A helical surface that mixes exposed leucines with polar and charged side chains poses a double problem: a binder must cover the hydrocarbon without stripping water from polar groups it cannot satisfy. The target here, a bacterial CARD domain-containing protein, presents such a surface to a nanobody. All structures and effects on binding described below are computed, not measured.

Target sequence: MASIRRLKKDINYLTDEIVQHGLLINLLYQDVEDKVKDILETALEDRKELMQRVCAKKQTKGVYKQIRKDLIEKVDSSFEKLAELTK

Starting nanobody: QVQLVESGGGSVQAGGSLRLSCAASGNNFNAYVMGWFRQGPGKEREGVASISLSGGSTYYTDSVKGRFTISQDNAKNTIYLQMNSLKPEDTAMYFCAGLRGWIYDGRVSMRIVYWGRGTQVTVSS

The predicted pose of the binder on its target:
């Protein structure tokens, strides 16, 4: 079972990757700035929600596995949305 | 005042190579991302490549993938664009730009704050 510390690290690392990718795209595609902003702000809100769940006082068995699954789904969705802006 | 100065433009035969440089001069240069744009005859300005100054991550538009390489020299506040296998369609004025962005309380602000004056690249058949 992955440690809680590693899960927090992964949440922050993957969110930072989304933000960096969005900044790279926004520089080159100025007409999608508002859409990039929305995607990045959603990713930041997703990070906040996931961190709150990690730090919740009462936890059930398997909750950290579910949080990691949700993290991957949210990150994949954010990258897919960013990729669609460059078509 | 920060100024971006491009150099390395010129004329070259199709299939040839050129290397562009963009140096930041002045005090208080502060950009997260830098990149290259180009504007060809009768065309709108388009993005070419960008690079993250902190982590070195790069992005390329499809038209230049595999032929162009963006890179940086952090010690000199300089980015480069190595252009290989040049085509007449690459003929354009090439511009350097810098993006300042920040995250504040869940909000994202992104603004291009630095532009260069451009350097001409001409590729003949």
């Amino acid at each position: 079972m992955a440690s809680i510390r590693r899960l927090k690290k992964d949440i922050n690392y993957l969110t930072d990757e989304i933000v960096q990718h969005g900044l790279l795209i926004n520089l080159l595609y100025q007409d999608v700035e508002d859409k990039v902003k929305d995607i990045l702000e959603t990713a930041l809100e997703d990070r906040k929600e996931l961190m709150q769940r990690v730090c919740a006082k009462k936890q059930t068995k398997g909750v950290y596995k579910q949080i990691r699954k949700d993290l991957i789904e949210k990150v994949d969705s954010s990258f897919e949305k960013l990729a669609e802006l460059t078509k | 005042q920060v100024q971006l100065v491009e150099s390395g433009g010129g004329s070259v035969q199709a299939g040839g190579s050129l290397r562009l440089s963009c140096a930041a001069s002045g005090n208080n240069f502060n950009a997260y991302v830098m990149g290259w744009f180009r504007q060809g005859p009768g065309k709108e300005r388009e993005g070419v490549a960008s690079i993250s100054l902190s982590g070195g991550s790069t992005y390329y538009t499809d038209s230049v993938k595999g032929r162009f390489t963006i890179s940086q020299d952090n010690a000199k506040n300089t980015i480069y664009l190595q252009m290989n296998s040049l085509k007449p369609e690459d003929t354009a004025m090439y511009f350097c730009a810098g993006l300042r962005g920040w995250i504040y309380d869940g909000r994202v602000s992104m603004r291009i704050v630095y532009w260069g004056r451009g350097t001409q690249v001409t590729v003949s058949s």

Residues are numbered sequentially along each chain, not by an antibody scheme. At the start, the binder's Val33, Ser50, Tyr59 and Leu99 cover the target's Leu23, Leu24, Leu27 and Leu28, while CDR3 extends to target Leu40, Glu41 and Leu44. Each design applies script-chosen edits to the reference, meaning the best binder so far, initially the starting nanobody.

## Design 1: positions 35 and 103

With Gly35 to Pro and Ile103 to Leu, computed binding goes down sharply. In the reference, Gly35 grazes target Leu27, and Ile103 lies against target Val19 and Leu44. The variant cannot be placed reliably, so its contacts are unknown. Proline may distort the strand at the end of CDR1, but its effect cannot be separated from that of leucine.

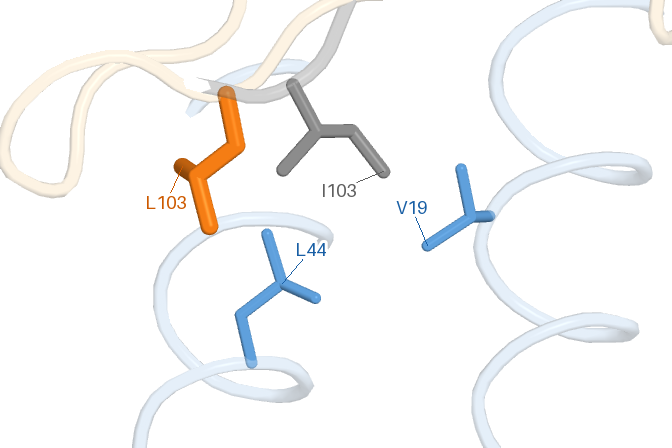
Ile103 to Leu beside target Val19 and Leu44, with the old side chain gray, the new one orange and target residues blue. Only one of the repeated predictions is pictured each time, with dashes for its possible hydrogen bonds; a bond that most other predictions lack is treated as absent in the text.

## Design 2: positions 107 and 109

Arg107 to Lys with Ser109 to Asp is predicted to bind far better, and becomes the reference. In CDR3, lysine rests against target Glu41, which arginine only brushed, while position 109 has no consistent partner before or after. Elsewhere, binder Ser57 gains a hydrogen bond to target Gln20, binder Met110 reaches target Glu33, and binder Ile112 leaves target Gln30. The loop may sit more favorably, though neither edit can be credited alone.

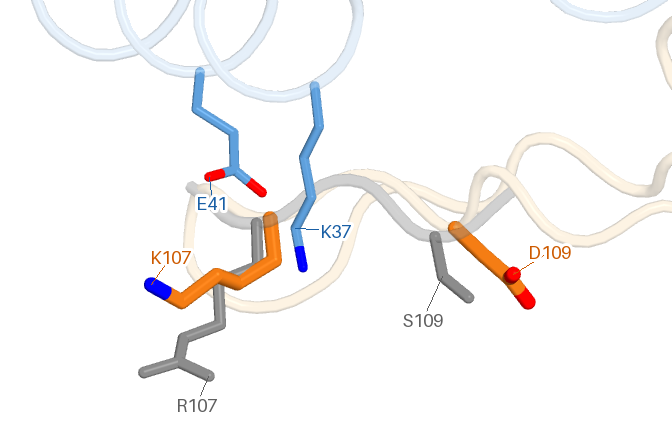
Arg107 to Lys and Ser109 to Asp, with target Lys37 and Glu41.

## Design 3: positions 52 and 58

Ser52 to Arg and Thr58 to Ser, both in CDR2, are together predicted to be strongly deleterious. Arginine keeps serine's hydrogen bond and packing with target Gln20, and position 58 stays at the fringe of target Leu24. These unchanged contacts do not explain the loss.

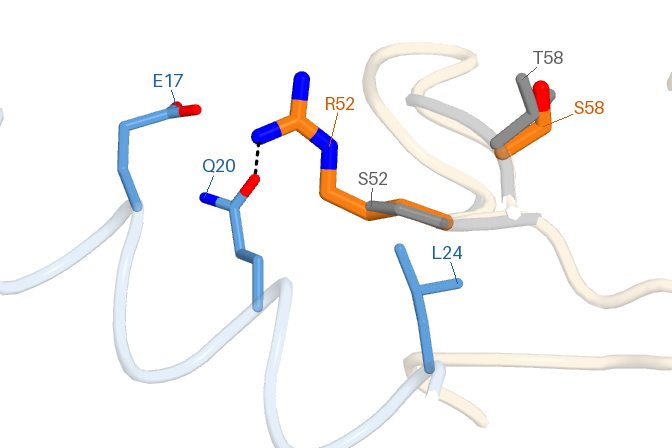
Ser52 to Arg and Thr58 to Ser, with target Glu17, Gln20 and Leu24.

## Design 4: positions 107 and 112

The design carrying Lys107 to Asn and Ile112 to Phe is predicted to bind much worse. Lys107 previously lay against target Glu41 and Ile112 against target Leu27; no trustworthy arrangement emerges for the variant. Removing a positive charge beside glutamate could be responsible, as could crowding the leucine with an aromatic ring.

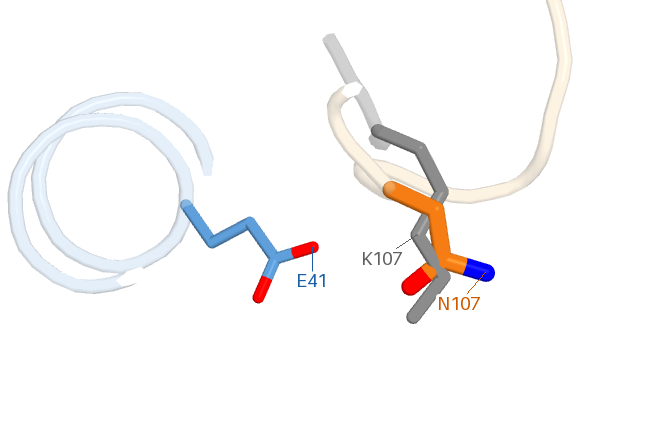
Lys107 to Asn beside target Glu41.

## Design 5: positions 57 and 106

Ser57 to Thr and Gly106 to Phe send computed binding steeply down. In the reference, Ser57 hydrogen-bonds to target Gln20, and Gly106 skims target Glu41 and Leu44. The new complex is too uncertain to interpret. Threonine retains a hydroxyl but adds a branch, and phenylalanine adds considerable bulk, so either might disturb its loop.

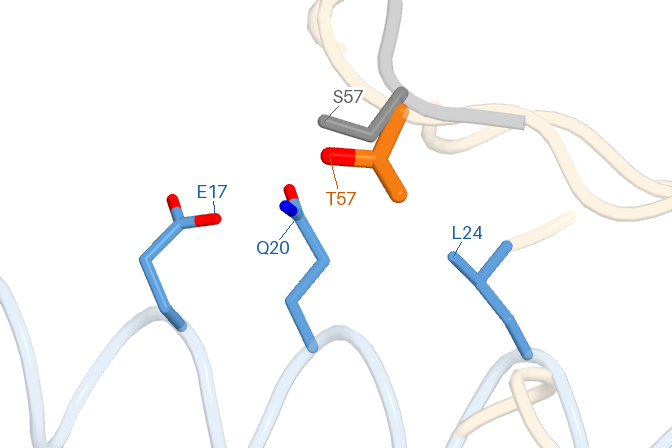
Ser57 to Thr, laid onto the reference's pose, with target Glu17, Gln20 and Leu24.

## Design 6: positions 103 and 108

Combining Ile103 to Val with Val108 to Pro is predicted to be very harmful. Position 103 loses its light contact with target Val19 and Leu44. Pro108 keeps target Leu40 and trades Leu23 for Leu44, but the backbone hydrogen bond to target Glu41 disappears, plausibly because proline has no amide hydrogen to donate. CDR2 also loses its packing with target Leu28 and the bond from binder Ser57 to target Gln20.

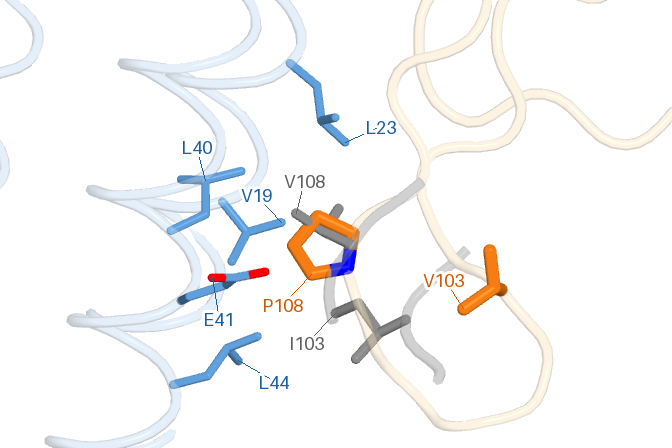
Val108 to Pro and Ile103 to Val, with target Val19, Leu23, Leu40, Glu41 and Leu44.

## Design 7: positions 103 and 106

When Ile103 to Val is paired with Gly106 to Gln, computed binding goes down. Both new side chains meet target Leu44, glutamine hydrogen-bonds to its backbone, and binder Tyr59 gains a bond to target Tyr29. The old residues touched the target only lightly, so the contacts leave this decline unexplained. Val103 is shared with Design 6 but is not tested alone.

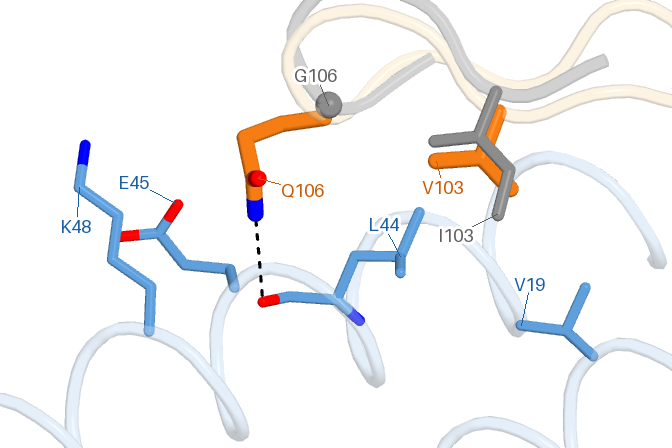
Gly106 to Gln and Ile103 to Val, with target Val19, Leu44, Glu45 and Lys48.

## Design 8: positions 28 and 101

Asn28 to Asp together with Gly101 to Tyr is predicted to be beneficial, and both edits enter the reference. Position 28 in CDR1 has no lasting target contact in either form. In CDR3, glycine scarcely reached target Leu23, whereas tyrosine covers both that residue and Val19. Burying this hydrophobic patch is the likelier explanation, although the added charge may contribute.

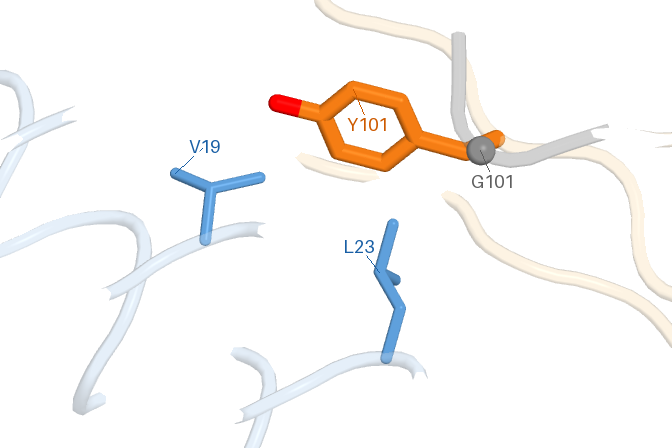
Gly101 to Tyr beside target Val19 and Leu23.

## Design 9: positions 55 and 102

Gly55 to Arg with Trp102 to Tyr is predicted to be neutral, so the reference stands. Where glycine only grazed target Gln20, arginine lies along it and forms salt bridges with target Asp16 and Glu17. Neither aromatic residue at 102 engages the target steadily, and binder Asp109 is no longer near the like charge of target Glu33. Exposed salt bridges may simply repay the cost of desolvating and ordering their partners.

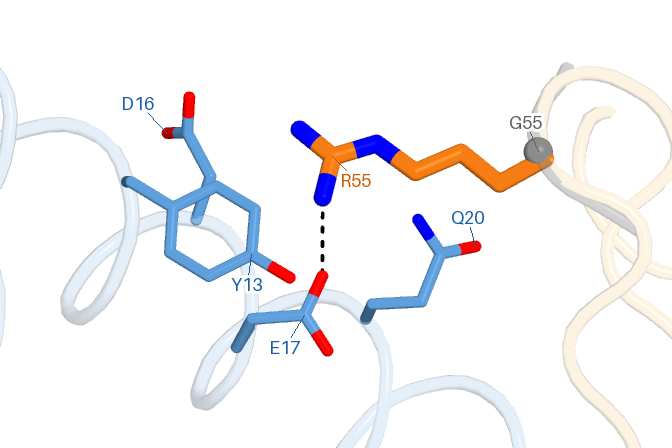
Gly55 to Arg, with target Tyr13, Asp16, Glu17 and Gln20.

## Design 10: positions 50 and 99

After Ser50 to Tyr and Leu99 to Gln, the nanobody is predicted to bind far worse. Ser50 had hydrogen-bonded to the backbone of target Leu24 while fitting against Leu24 and Leu28, and Leu99 had covered target Leu23 and Leu27. No dependable complex is obtained. Tyrosine may be too large for serine's space, and glutamine may be too polar for the leucines.

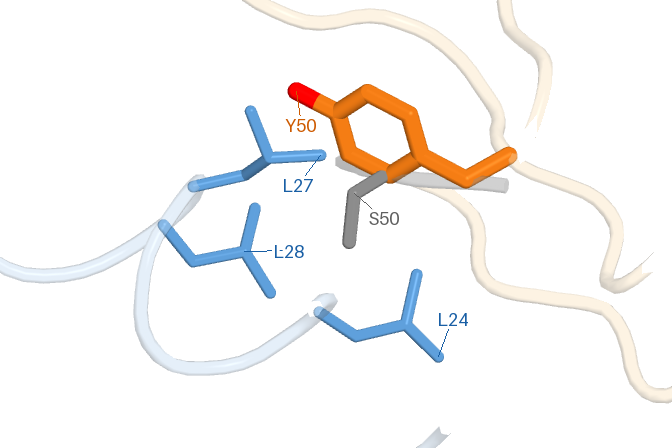
Ser50 to Tyr, with target Leu24, Leu27 and Leu28.

## Design 11: positions 32 and 110

With Tyr32 to His and Met110 to Ile, computed binding goes up, and this design becomes the reference. Histidine gives up tyrosine's contact with target Leu23. Isoleucine retains target Leu23, Asn26 and Lys37 but no longer reaches Glu33 or Val36. Lost contacts do not account for an improvement; one possibility is that isoleucine, being less flexible than methionine, costs less to immobilize.

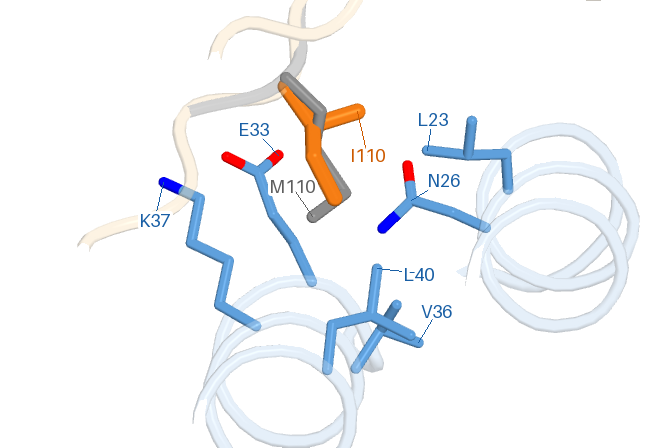
Met110 to Ile, with target Leu23, Asn26, Glu33, Val36, Lys37 and Leu40.

## Design 12: positions 35 and 59

Gly35 to Arg and Tyr59 to Lys are jointly predicted to be highly deleterious. In the reference, Gly35 just reaches target Leu27, while Tyr59 spans target His21, Leu24, Ile25, Leu28 and Tyr29. The variant's placement is uncertain. Lysine probably cannot replace the broad face of the ring, and position 35 may have little room for a side chain, which would also fit Design 1.

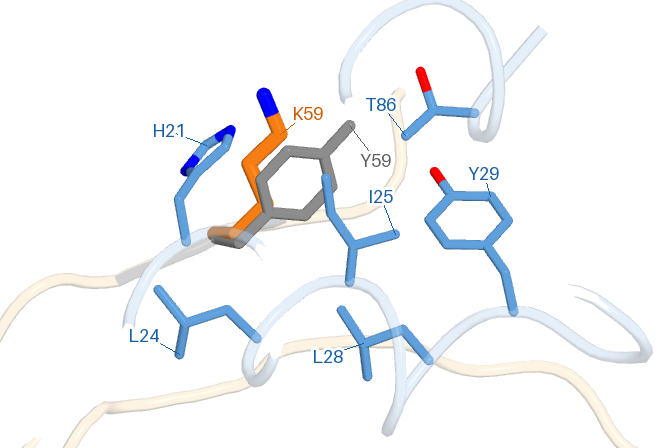
Tyr59 to Lys, laid onto the reference's pose, with target His21, Leu24, Ile25, Leu28, Tyr29 and Thr86.

## Design 13: positions 50 and 101

Ser50 to Thr plus Tyr101 to His is predicted to be harmful. Threonine preserves serine's contacts and adds target Leu27, while histidine still meets target Val19 and Leu23. Nearby, binder Ser52 gains target Leu24, and binder Tyr59 bonds to target His21 but leaves Leu28. A salt bridge that the reference makes between binder Asp109 and target Lys37 also breaks. The extra methyl may displace the interface, or histidine may be too polar for its patch.

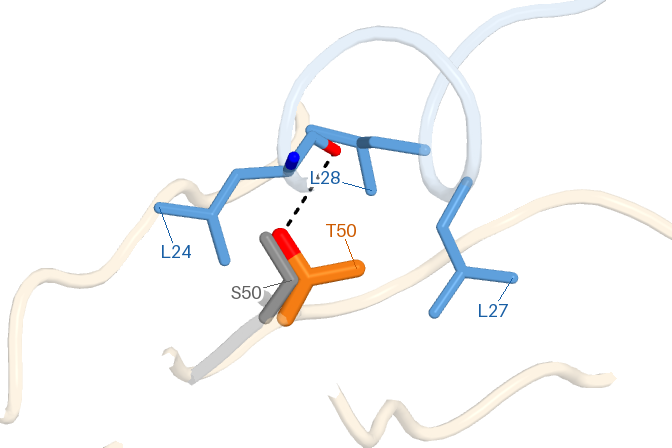
Ser50 to Thr, with target Leu24, Leu27 and Leu28.

## Design 14: positions 34 and 107

Met34 to Val and Lys107 to Pro bring computed binding down markedly. Before and after, position 34 has only glancing contact with target Leu27, as does position 107 with target Glu41, so the contacts offer no explanation. Altered packing within the nanobody or a constrained CDR3 backbone could be the cause.

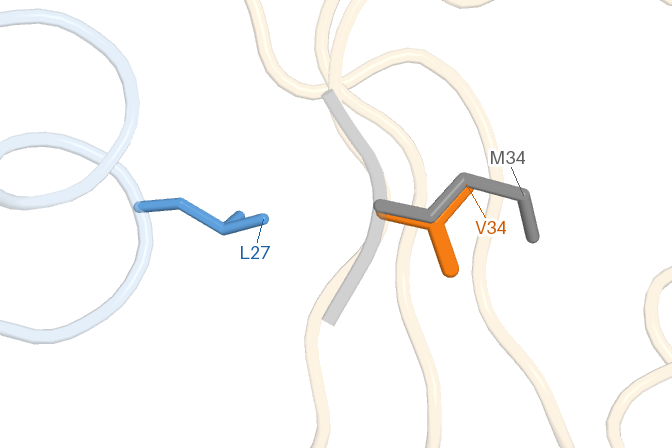
Met34 to Val beside target Leu27.

## Design 15: positions 101 and 107

Tyr101 to Val and Lys107 to Arg leave computed binding about level, and neither is kept. Valine holds target Leu23 but loses Val19, and arginine, like lysine, only brushes target Glu41. Unless the effects cancel, hydrophobic cover of Leu23 seems sufficient at 101, and either basic residue serves at 107. This hints that Asp109 mattered in Design 2.

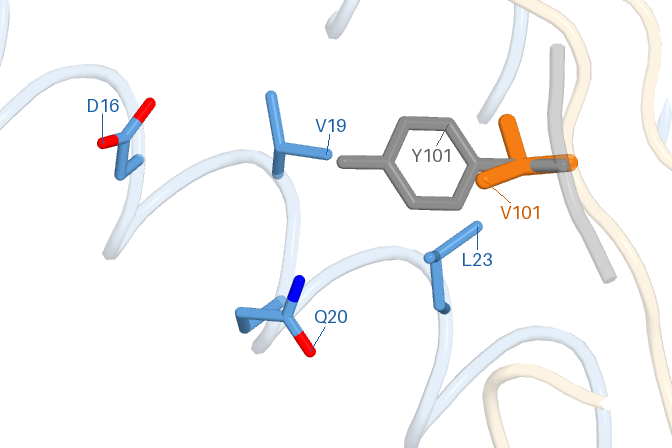
Tyr101 to Val, with target Asp16, Val19, Gln20 and Leu23.

## Design 16: positions 108 and 110

A design with Val108 to Leu and Ile110 to Glu is predicted to bind worse. Leucine keeps target Leu40 and the backbone bond to Glu41, adding contact with Leu44 and a backbone bond to Lys37. Glutamate stays against target Leu23 and Asn26, loses Lys37 and sits near the negative Glu33, which suggests repulsion. Hydrophobic cover also thins, as binder Val33 and Leu99 leave target Leu23 and binder Tyr59 leaves target Leu28.

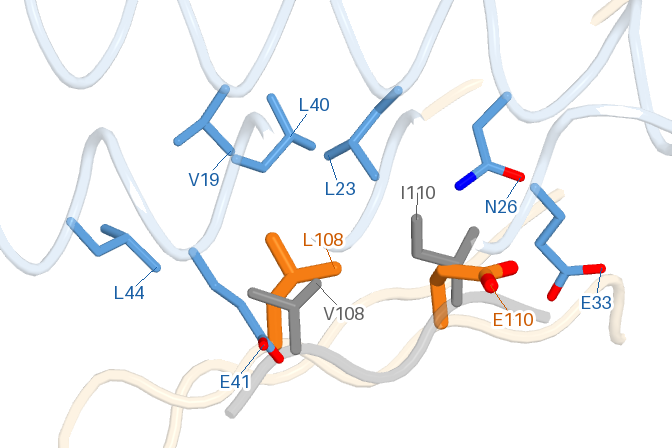
Val108 to Leu and Ile110 to Glu, with target Leu23, Asn26, Glu33, Leu40, Glu41 and Leu44.

## Design 17: positions 97 and 99

Ala97 to Val with Leu99 to Arg is predicted to be deleterious. Valine meets target Leu27 more fully than alanine did. Arginine retains target Leu27, hydrogen-bonds to Asn26 and forms a salt bridge with Glu33, while binder Phe37 and Ser50 gain packing. However, binder positions 99 and 110 lose target Leu23, binder Tyr101 loses target Val19, and binder Asp109 loses its bridge to target Lys37. The new interactions apparently fail to compensate.

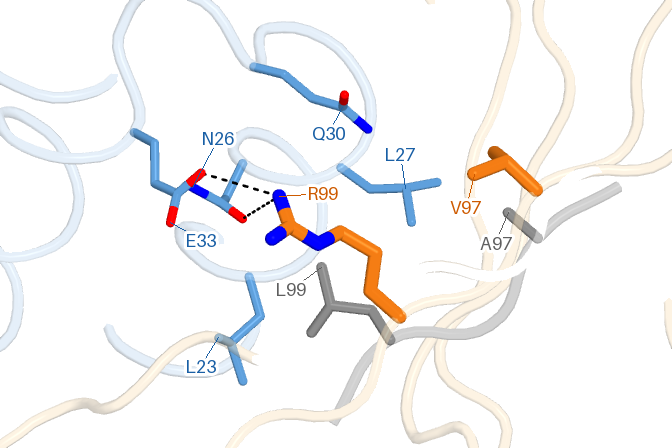
Leu99 to Arg and Ala97 to Val, with target Leu23, Asn26, Leu27, Gln30 and Glu33.

## Design 18: positions 52 and 107

Ser52 to Leu and Lys107 to Tyr are predicted to be harmless as a pair, but bring no gain and are not retained. Leucine replaces serine's hydrogen bond to target Gln20 with packing, and tyrosine remains as marginal to target Glu41 as lysine was. Neither that hydrogen bond nor a positive charge at 107 appears essential.

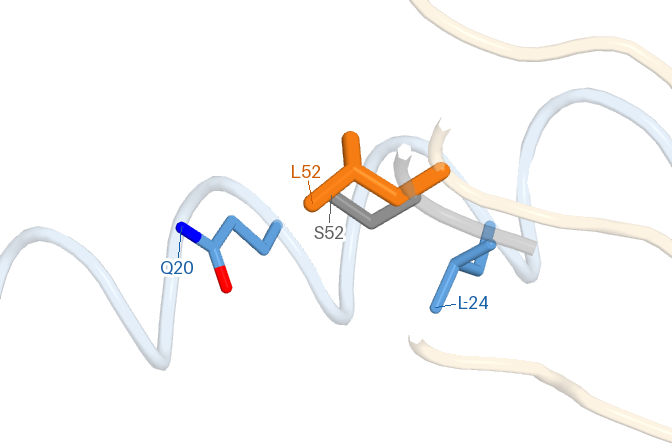
Ser52 to Leu beside target Gln20 and Leu24.

## What the target asks of a binder

The best design overall is Design 11, which is predicted to bind far better than the start, with a confidently modelled interface. It carries Asn28 to Asp, Tyr32 to His, Gly101 to Tyr, Arg107 to Lys, Ser109 to Asp and Met110 to Ile.

Final sequence: QVQLVESGGGSVQAGGSLRLSCAASGNDFNAHVMGWFRQGPGKEREGVASISLSGGSTYYTDSVKGRFTISQDNAKNTIYLQMNSLKPEDTAMYFCAGLRYWIYDGKVDIRIVYWGRGTQVTVSS

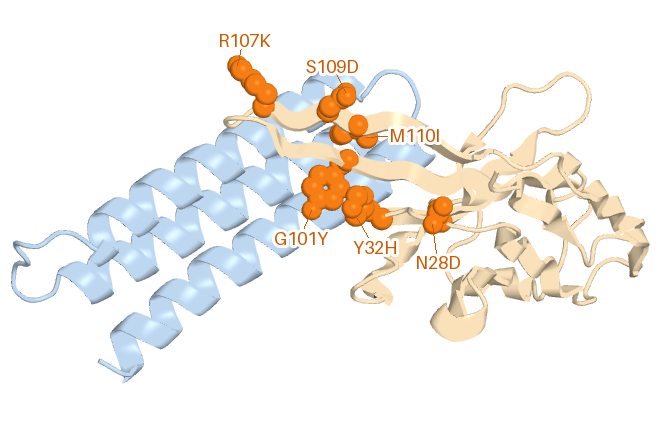
The final complex, with the target pale blue, the binder pale orange and side chains that differ from the start as orange spheres.

The predictions favor close hydrophobic cover of the target's Leu23, Leu24, Leu27 and Leu28. On the binder, this comes from aliphatic residues at 33, 99, 110 and 112, an aromatic ring at 59, a hydrophobic side chain at 101, and a small serine at 50 that bonds to the target backbone. Alongside, binder Ile103 meets target Leu44, and binder Val108 covers target Leu40 while its backbone bonds to Glu41. Binder Asp109 pairs with target Lys37, despite the nearby target Glu33. Binder positions 52, 55 and 107 accept some variation.

Because the edits come in pairs, conclusions about single positions remain inferences. With that caveat, the predictions favor keeping the binder's Gly35 and Ile103, and avoiding proline at 107 or 108, added bulk at 50, and polar or charged replacements at 59, 99 and 110. New salt bridges and hydrogen bonds bring no dependable computed gain, particularly when they come at the expense of covering the target's leucines.